The target is a SinR family protein from Acinetobacter.

Target sequence: MAVYSISYDLYKEGQSYEALIKELKSFDSWCHLMKSYWLISTPKSADEIYEKLNKHLDKNDHVLVLQASKDFRGWLSLKGCDWIQEHI

Starting binder sequence: GVNNPDAYADPSEIALVIMKGDILLIPTHKKDKNGDDIFLVLRVDYARGERKEEYVKRDELFSYLRSIVSESMAEEAKRMLRERGYNVKDQ

All structures and binding effects here come from computation rather than measurement.

The first trial, D10K, replaces a binder loop aspartate that forms a salt bridge and a backbone hydrogen bond with target K79. Against the target, the variant is predicted to perform far worse than the parent sequence, the best design so far, which is kept. No reliable bound structure emerges, probably because an attraction between opposite charges becomes a repulsion.

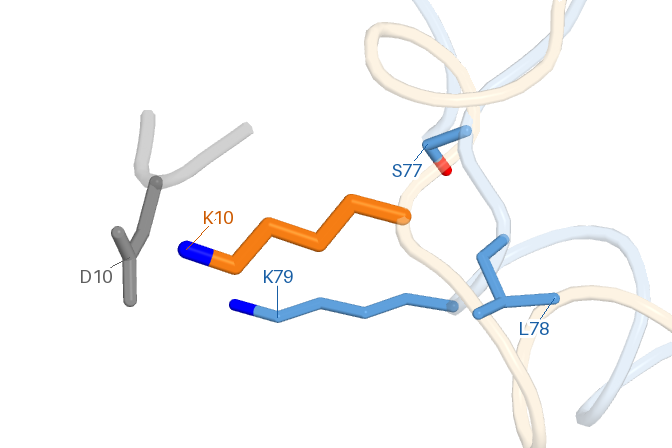
D10K on the parent's pose near target S77, L78 and K79, with the old side chain gray, the new one orange and target residues blue. Only one of the repeated predictions is pictured each time, with dashes for its possible hydrogen bonds; the text counts only contacts that most of the models share.

L81V shortens a leucine in the binder's second helix that rests against target W75. In the prediction, the change seems to hurt, and it is dropped. The binder's placement becomes uncertain; valine may reach the indole ring poorly, and it is less suited to helices.

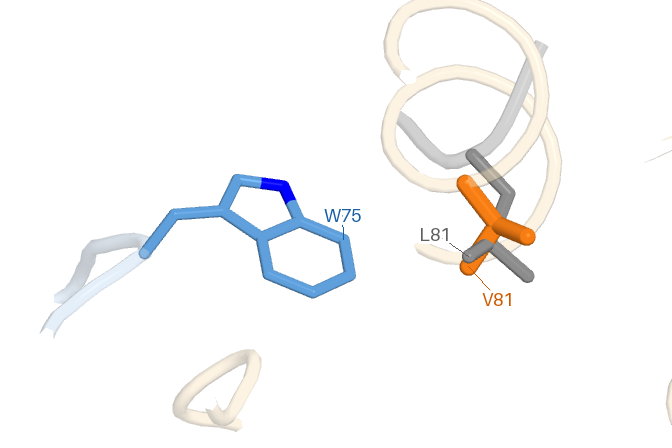
L81V beside target W75.

N3K/P5A/I14Q alters three binder sites. Loop residue N3 grazes target W83; P5, in the first strand, contacts target C31, K79 and W83 and pairs with the H32 backbone; I14, in the second, lies against target W75, L76 and S77. The model says the combination strengthens the interface, and it becomes the parent sequence.

The K3 backbone now hydrogen-bonds to target S29 and W83, and Q14 bonds to target W75. A5 keeps proline's contacts and adds a backbone bond to target W30, plausibly because alanine has the amide hydrogen that proline lacks. These gains may outweigh losses such as the salt bridge from binder D6 to target K25, but no replacement can be credited alone.

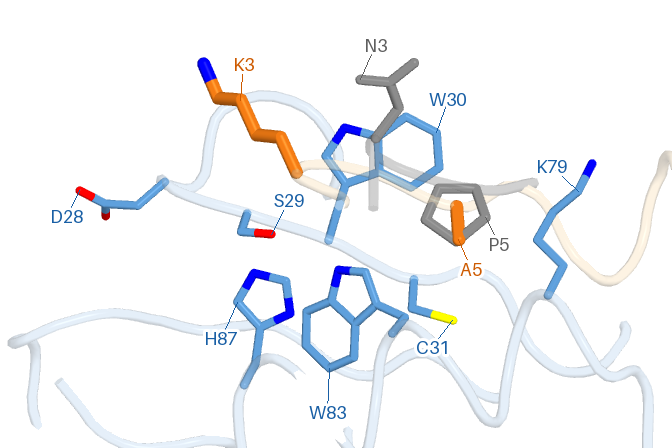
P5A and N3K near target S29, W30, C31, K79 and W83.

V17I/I26V/R84D changes two strand residues and a helical one: V17 contacts target F72, R73 and G74, I26 contacts target L78, and R84 lies against target W75. With these replacements, predicted affinity falls sharply, and the parent stands. No dependable complex is modelled. The strand sites may be sensitive to size, or aspartate may cover tryptophan poorly.

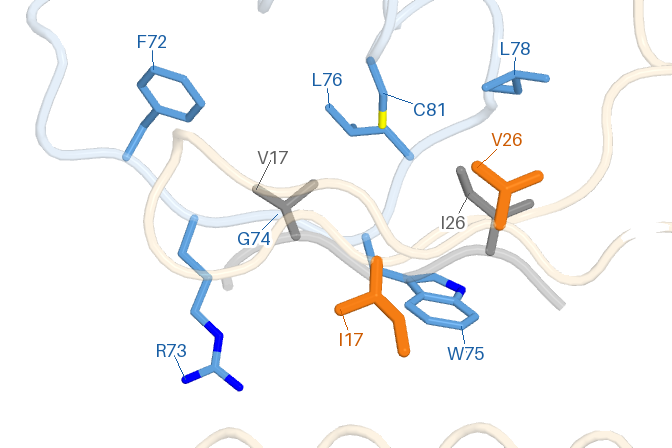
V17I and I26V near target F72, R73, G74 and L78.

L81M puts a flexible side chain at the helical site touching target W75. It is computed to be unfavorable for binding and is set aside. M81 still touches the ring, and binder Y86 joins it, so the contacts do not explain the decline.

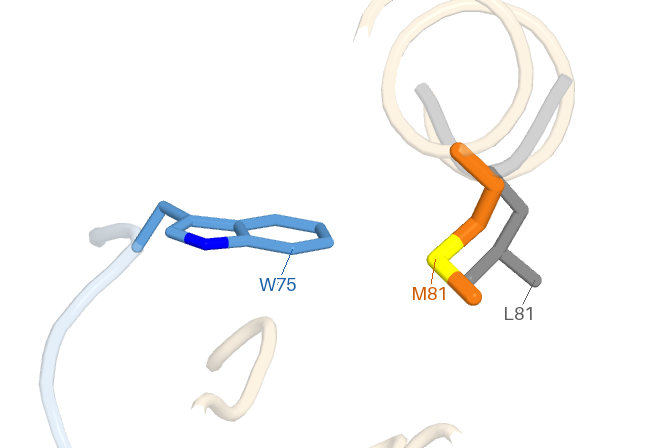
L81M beside target W75.

L24I moves the branch point of a third-strand side chain that meets target C81 and Q85. Against the target, the modelled variant performs worse than the parent sequence, which remains. I24 reaches only Q85, and binder E13 and A15 lose their packing against target L78. Branching nearer the backbone probably spoils the local fit.

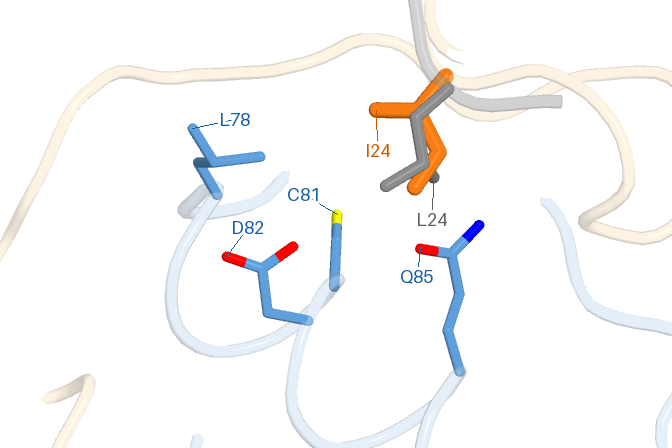
L24I among target L78, C81, D82 and Q85.

K3V/N4V/R51W replaces K3, whose backbone bonds to target S29 and W83; N4, which hydrogen-bonds to target W30; and fifth-strand R51, which forms a salt bridge with target D82. The change seems to hurt predicted binding badly and is rejected. The binder cannot be placed reliably, perhaps because valine and tryptophan cannot reproduce the polar pairings of N4 and R51.

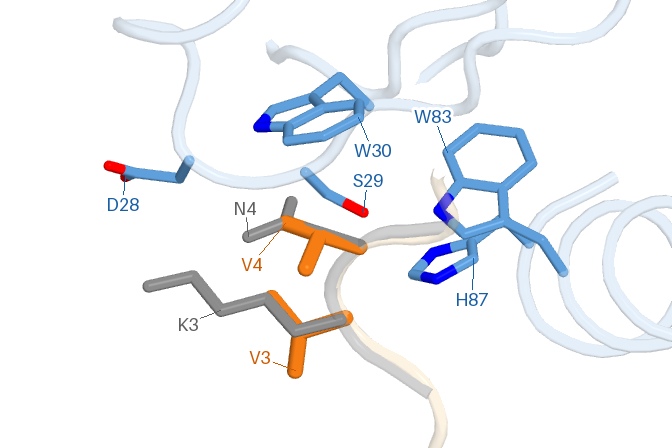
K3V and N4V near target S29, W30 and W83.

D10W puts an aromatic ring in place of the loop carboxylate paired with target K79. The model says this greatly weakens the interface, so D10 stays. No convincing complex forms. As with lysine, removal of the negative charge is a likely cause.

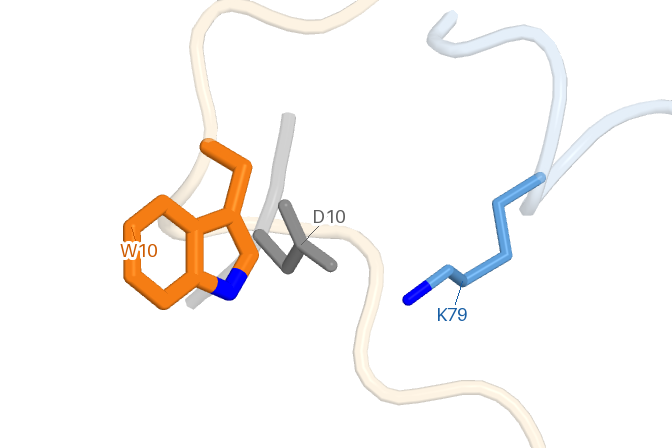
D10W beside target K79.

D10E/E76Q/R84V lengthens the partner of target K79 and alters two second-helix residues: E76, which brushes target R73, and R84, which contacts target W75. With this set, computed affinity falls steeply, and the parent is kept. Yet E10 retains the salt bridge, Q76 hydrogen-bonds to R73, and V84 still meets W75. Binder L81 loses that ring, but the contacts hardly account for so large a drop.

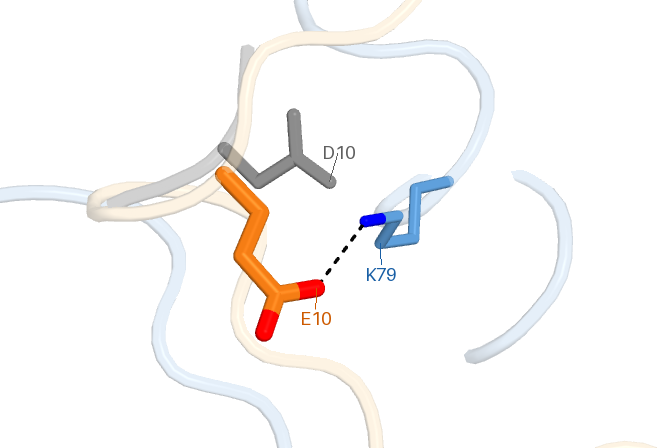
D10E beside target K79.

A15H enlarges a second-strand alanine that pairs with the backbone of target L76 and touches L78. It is predicted to be strongly unfavorable for binding and is discarded. No trustworthy pose results, suggesting that an imidazole ring does not fit where the two backbones meet.

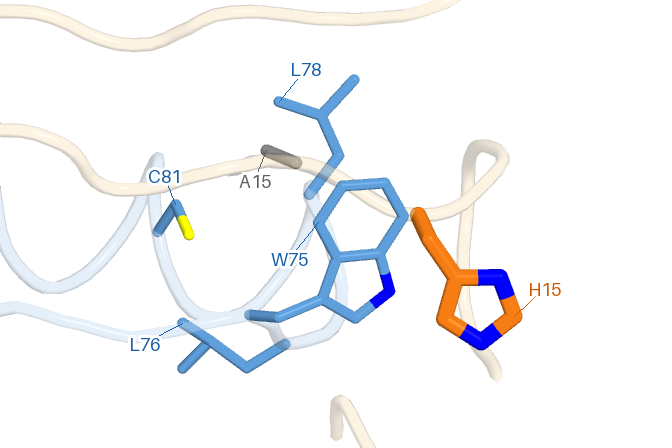
A15H on the parent's pose near target W75, L76, L78 and C81.

K20E reverses the charge of a loop residue lying against target D71. The variant is expected to perform worse against the target than the parent sequence, so K20 remains. E20 finds no lasting partner, and binder G21 loses its backbone bond to target F72. Repulsion from D71 may displace the loop.

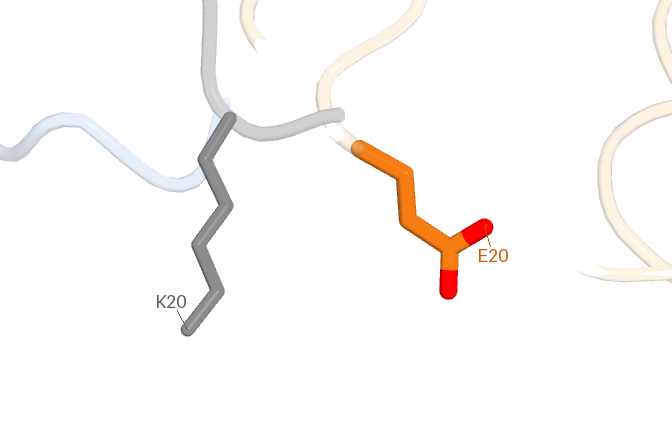
K20E with the parent laid onto the new pose and no target residue close enough to draw.

G1N/A5F/A15L changes terminal G1, which skims target E86, and two backbone-paired alanines: A5 against target C31, K79 and W83, and A15 against target L78. The change seems to hurt greatly in the model and is abandoned. The bound arrangement is unresolved. Crowding at position 15 would agree with A15H, although the effects cannot be separated.

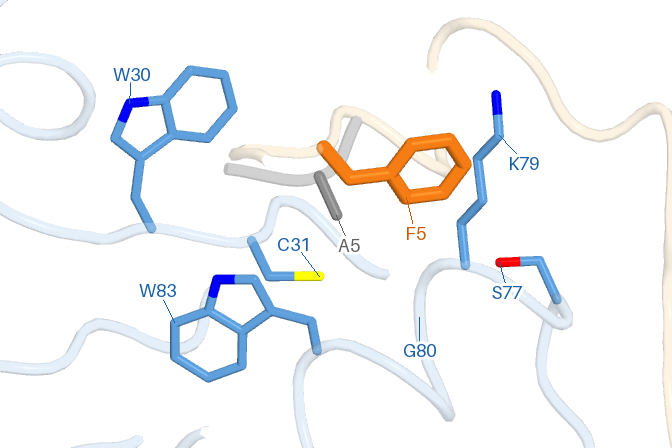
A5F near target W30, C31, K79 and W83.

A5F/K20I/R84F combines the same first-strand replacement with changes to the residues touching target D71 and W75. The model says it severely weakens the interface, leaving the parent in place. Without a credible complex the cause is uncertain, though losing the positive charge near D71 may contribute.

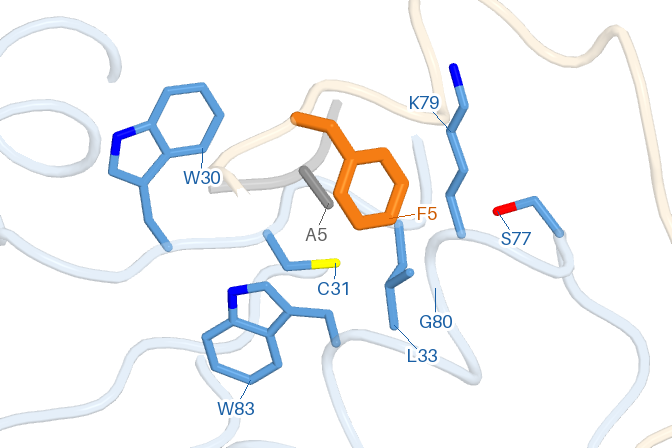
A5F near target C31, L33, S77 and G80.

E13D shortens a loop residue that touches target L78 and bonds to its backbone. With E13D, predicted affinity rises, and the variant becomes the parent sequence. D13 keeps both interactions, while binder A7 gains contact with target K79. The shorter side chain may help settle the loop without altering its charge.

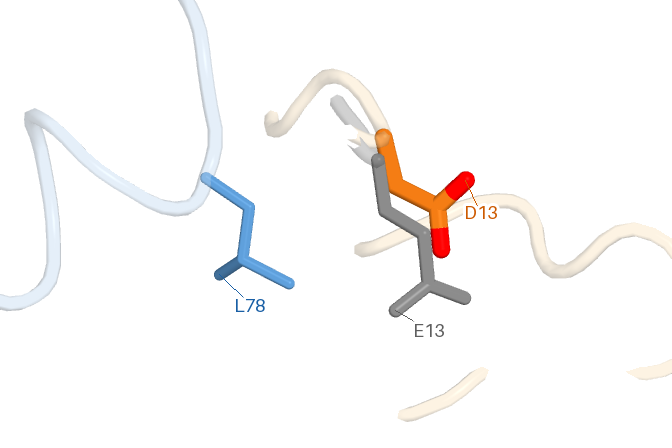
E13D beside target L78.

M19G removes a loop side chain that has no persistent contact with the target. It is computed to be favorable for binding and is carried forward. G19 also lacks a steady partner. Binder M73 gains contact with target R73, while binder A7, V17 and L81 lose interactions. The contacts leave the gain unexplained, though glycine may ease the turn.

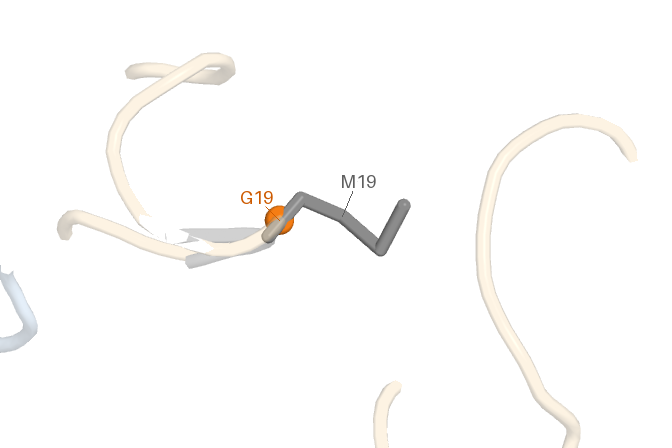
M19G, with no target residue close enough to draw.

D6N/S12I/R51Y replaces first-strand D6, which touches target W30; loop residue S12, which hydrogen-bonds to the backbone of target K79; and R51, the partner of target D82. Against the target, the variant is predicted to perform far worse than the parent sequence and is dropped. No clear binding mode appears, possibly because both the serine hydroxyl and the arginine charge are gone.

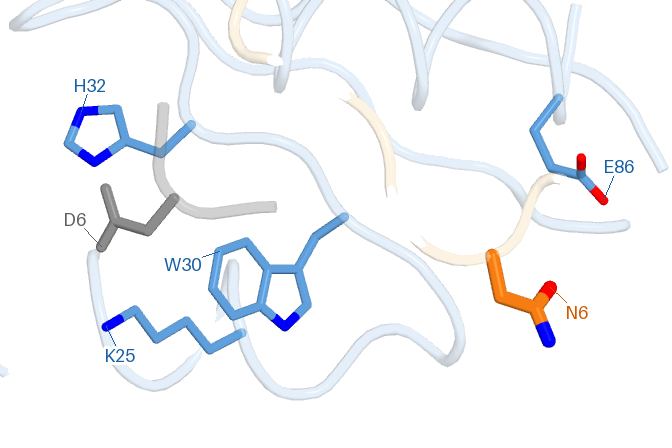
D6N on the parent's pose near target K25, W30, H32 and E86.

A5Y enlarges the first-strand alanine facing target C31, K79 and W83. The change seems to do essentially nothing to predicted binding, so A5 stays. Y5 keeps its backbone bonds, hydrogen-bonds to target S77 and reaches G80, but leaves W83, and binder Y8 loses a backbone bond to target H32. Gains and losses may cancel. Since a ring fits here, bulk at position 5 is a poor explanation for the A5F combinations.

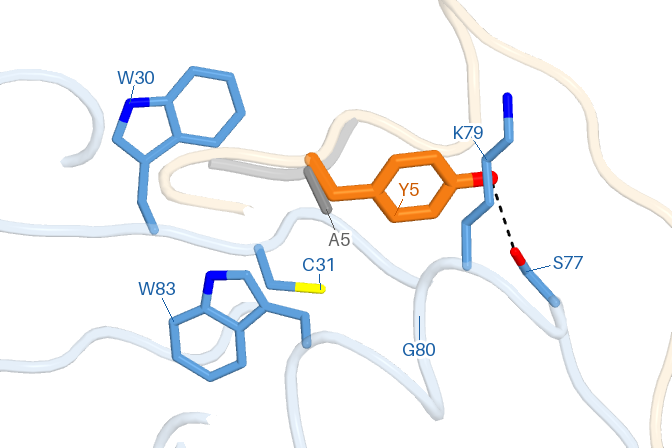
A5Y near target C31, S77, K79, G80 and W83.

I18M/D22P/R84K alters strand residues I18 and D22, which lightly touch target R73 and Q85 respectively, and helical R84, which contacts target W75. With these replacements, modelled affinity falls far, and the parent is retained. M18 settles against R73, P22 still brushes Q85, and K84 keeps W75, but binder G21 loses its backbone bond to target F72. Proline may distort the adjoining turn, although its effect is not isolated.

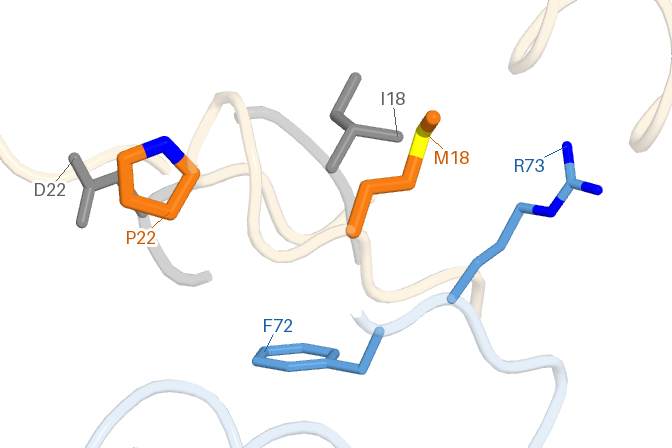
I18M and D22P near target F72 and R73, with the parent laid onto the new pose.

The best design carries N3K/P5A/E13D/I14Q/M19G. Its interface is modelled with confidence, and it is predicted to bind far better than the starting binder.

Final sequence: GVKNADAYADPSDQALVIGKGDILLIPTHKKDKNGDDIFLVLRVDYARGERKEEYVKRDELFSYLRSIVSESMAEEAKRMLRERGYNVKDQ

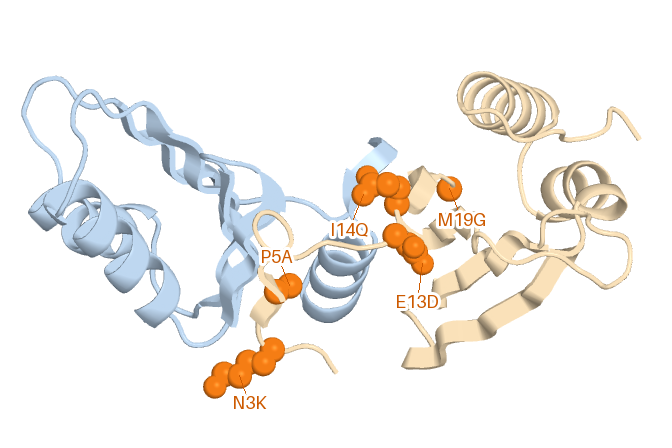
The final complex, with the target pale blue, the binder pale orange and side chains that differ from the start as orange spheres.

The predictions favor a binder that pairs its backbone with two stretches of the target, W30 to H32 and F72 to L78. On the binder, position 5 accepts alanine or tyrosine, whereas position 15 appears to need a small residue. Leucine is preferred at 24, against target C81 and Q85, and at 81, although its contact with target W75 is absent from the final model. That ring is covered by binder Q14, L16, P27 and R84. The loops do better with aspartate at 13 and glycine at 19.

The predictions also favor complementary charges: binder D10 opposite target K79, binder K20 opposite target D71 and, on evidence from combined replacements only, binder R51 opposite target D82. They argue against removing the acid at 10, placing an acid at 20 or adding bulk at 15. Even conservative swaps can cost predicted affinity, and keeping a contact is no guarantee against that cost.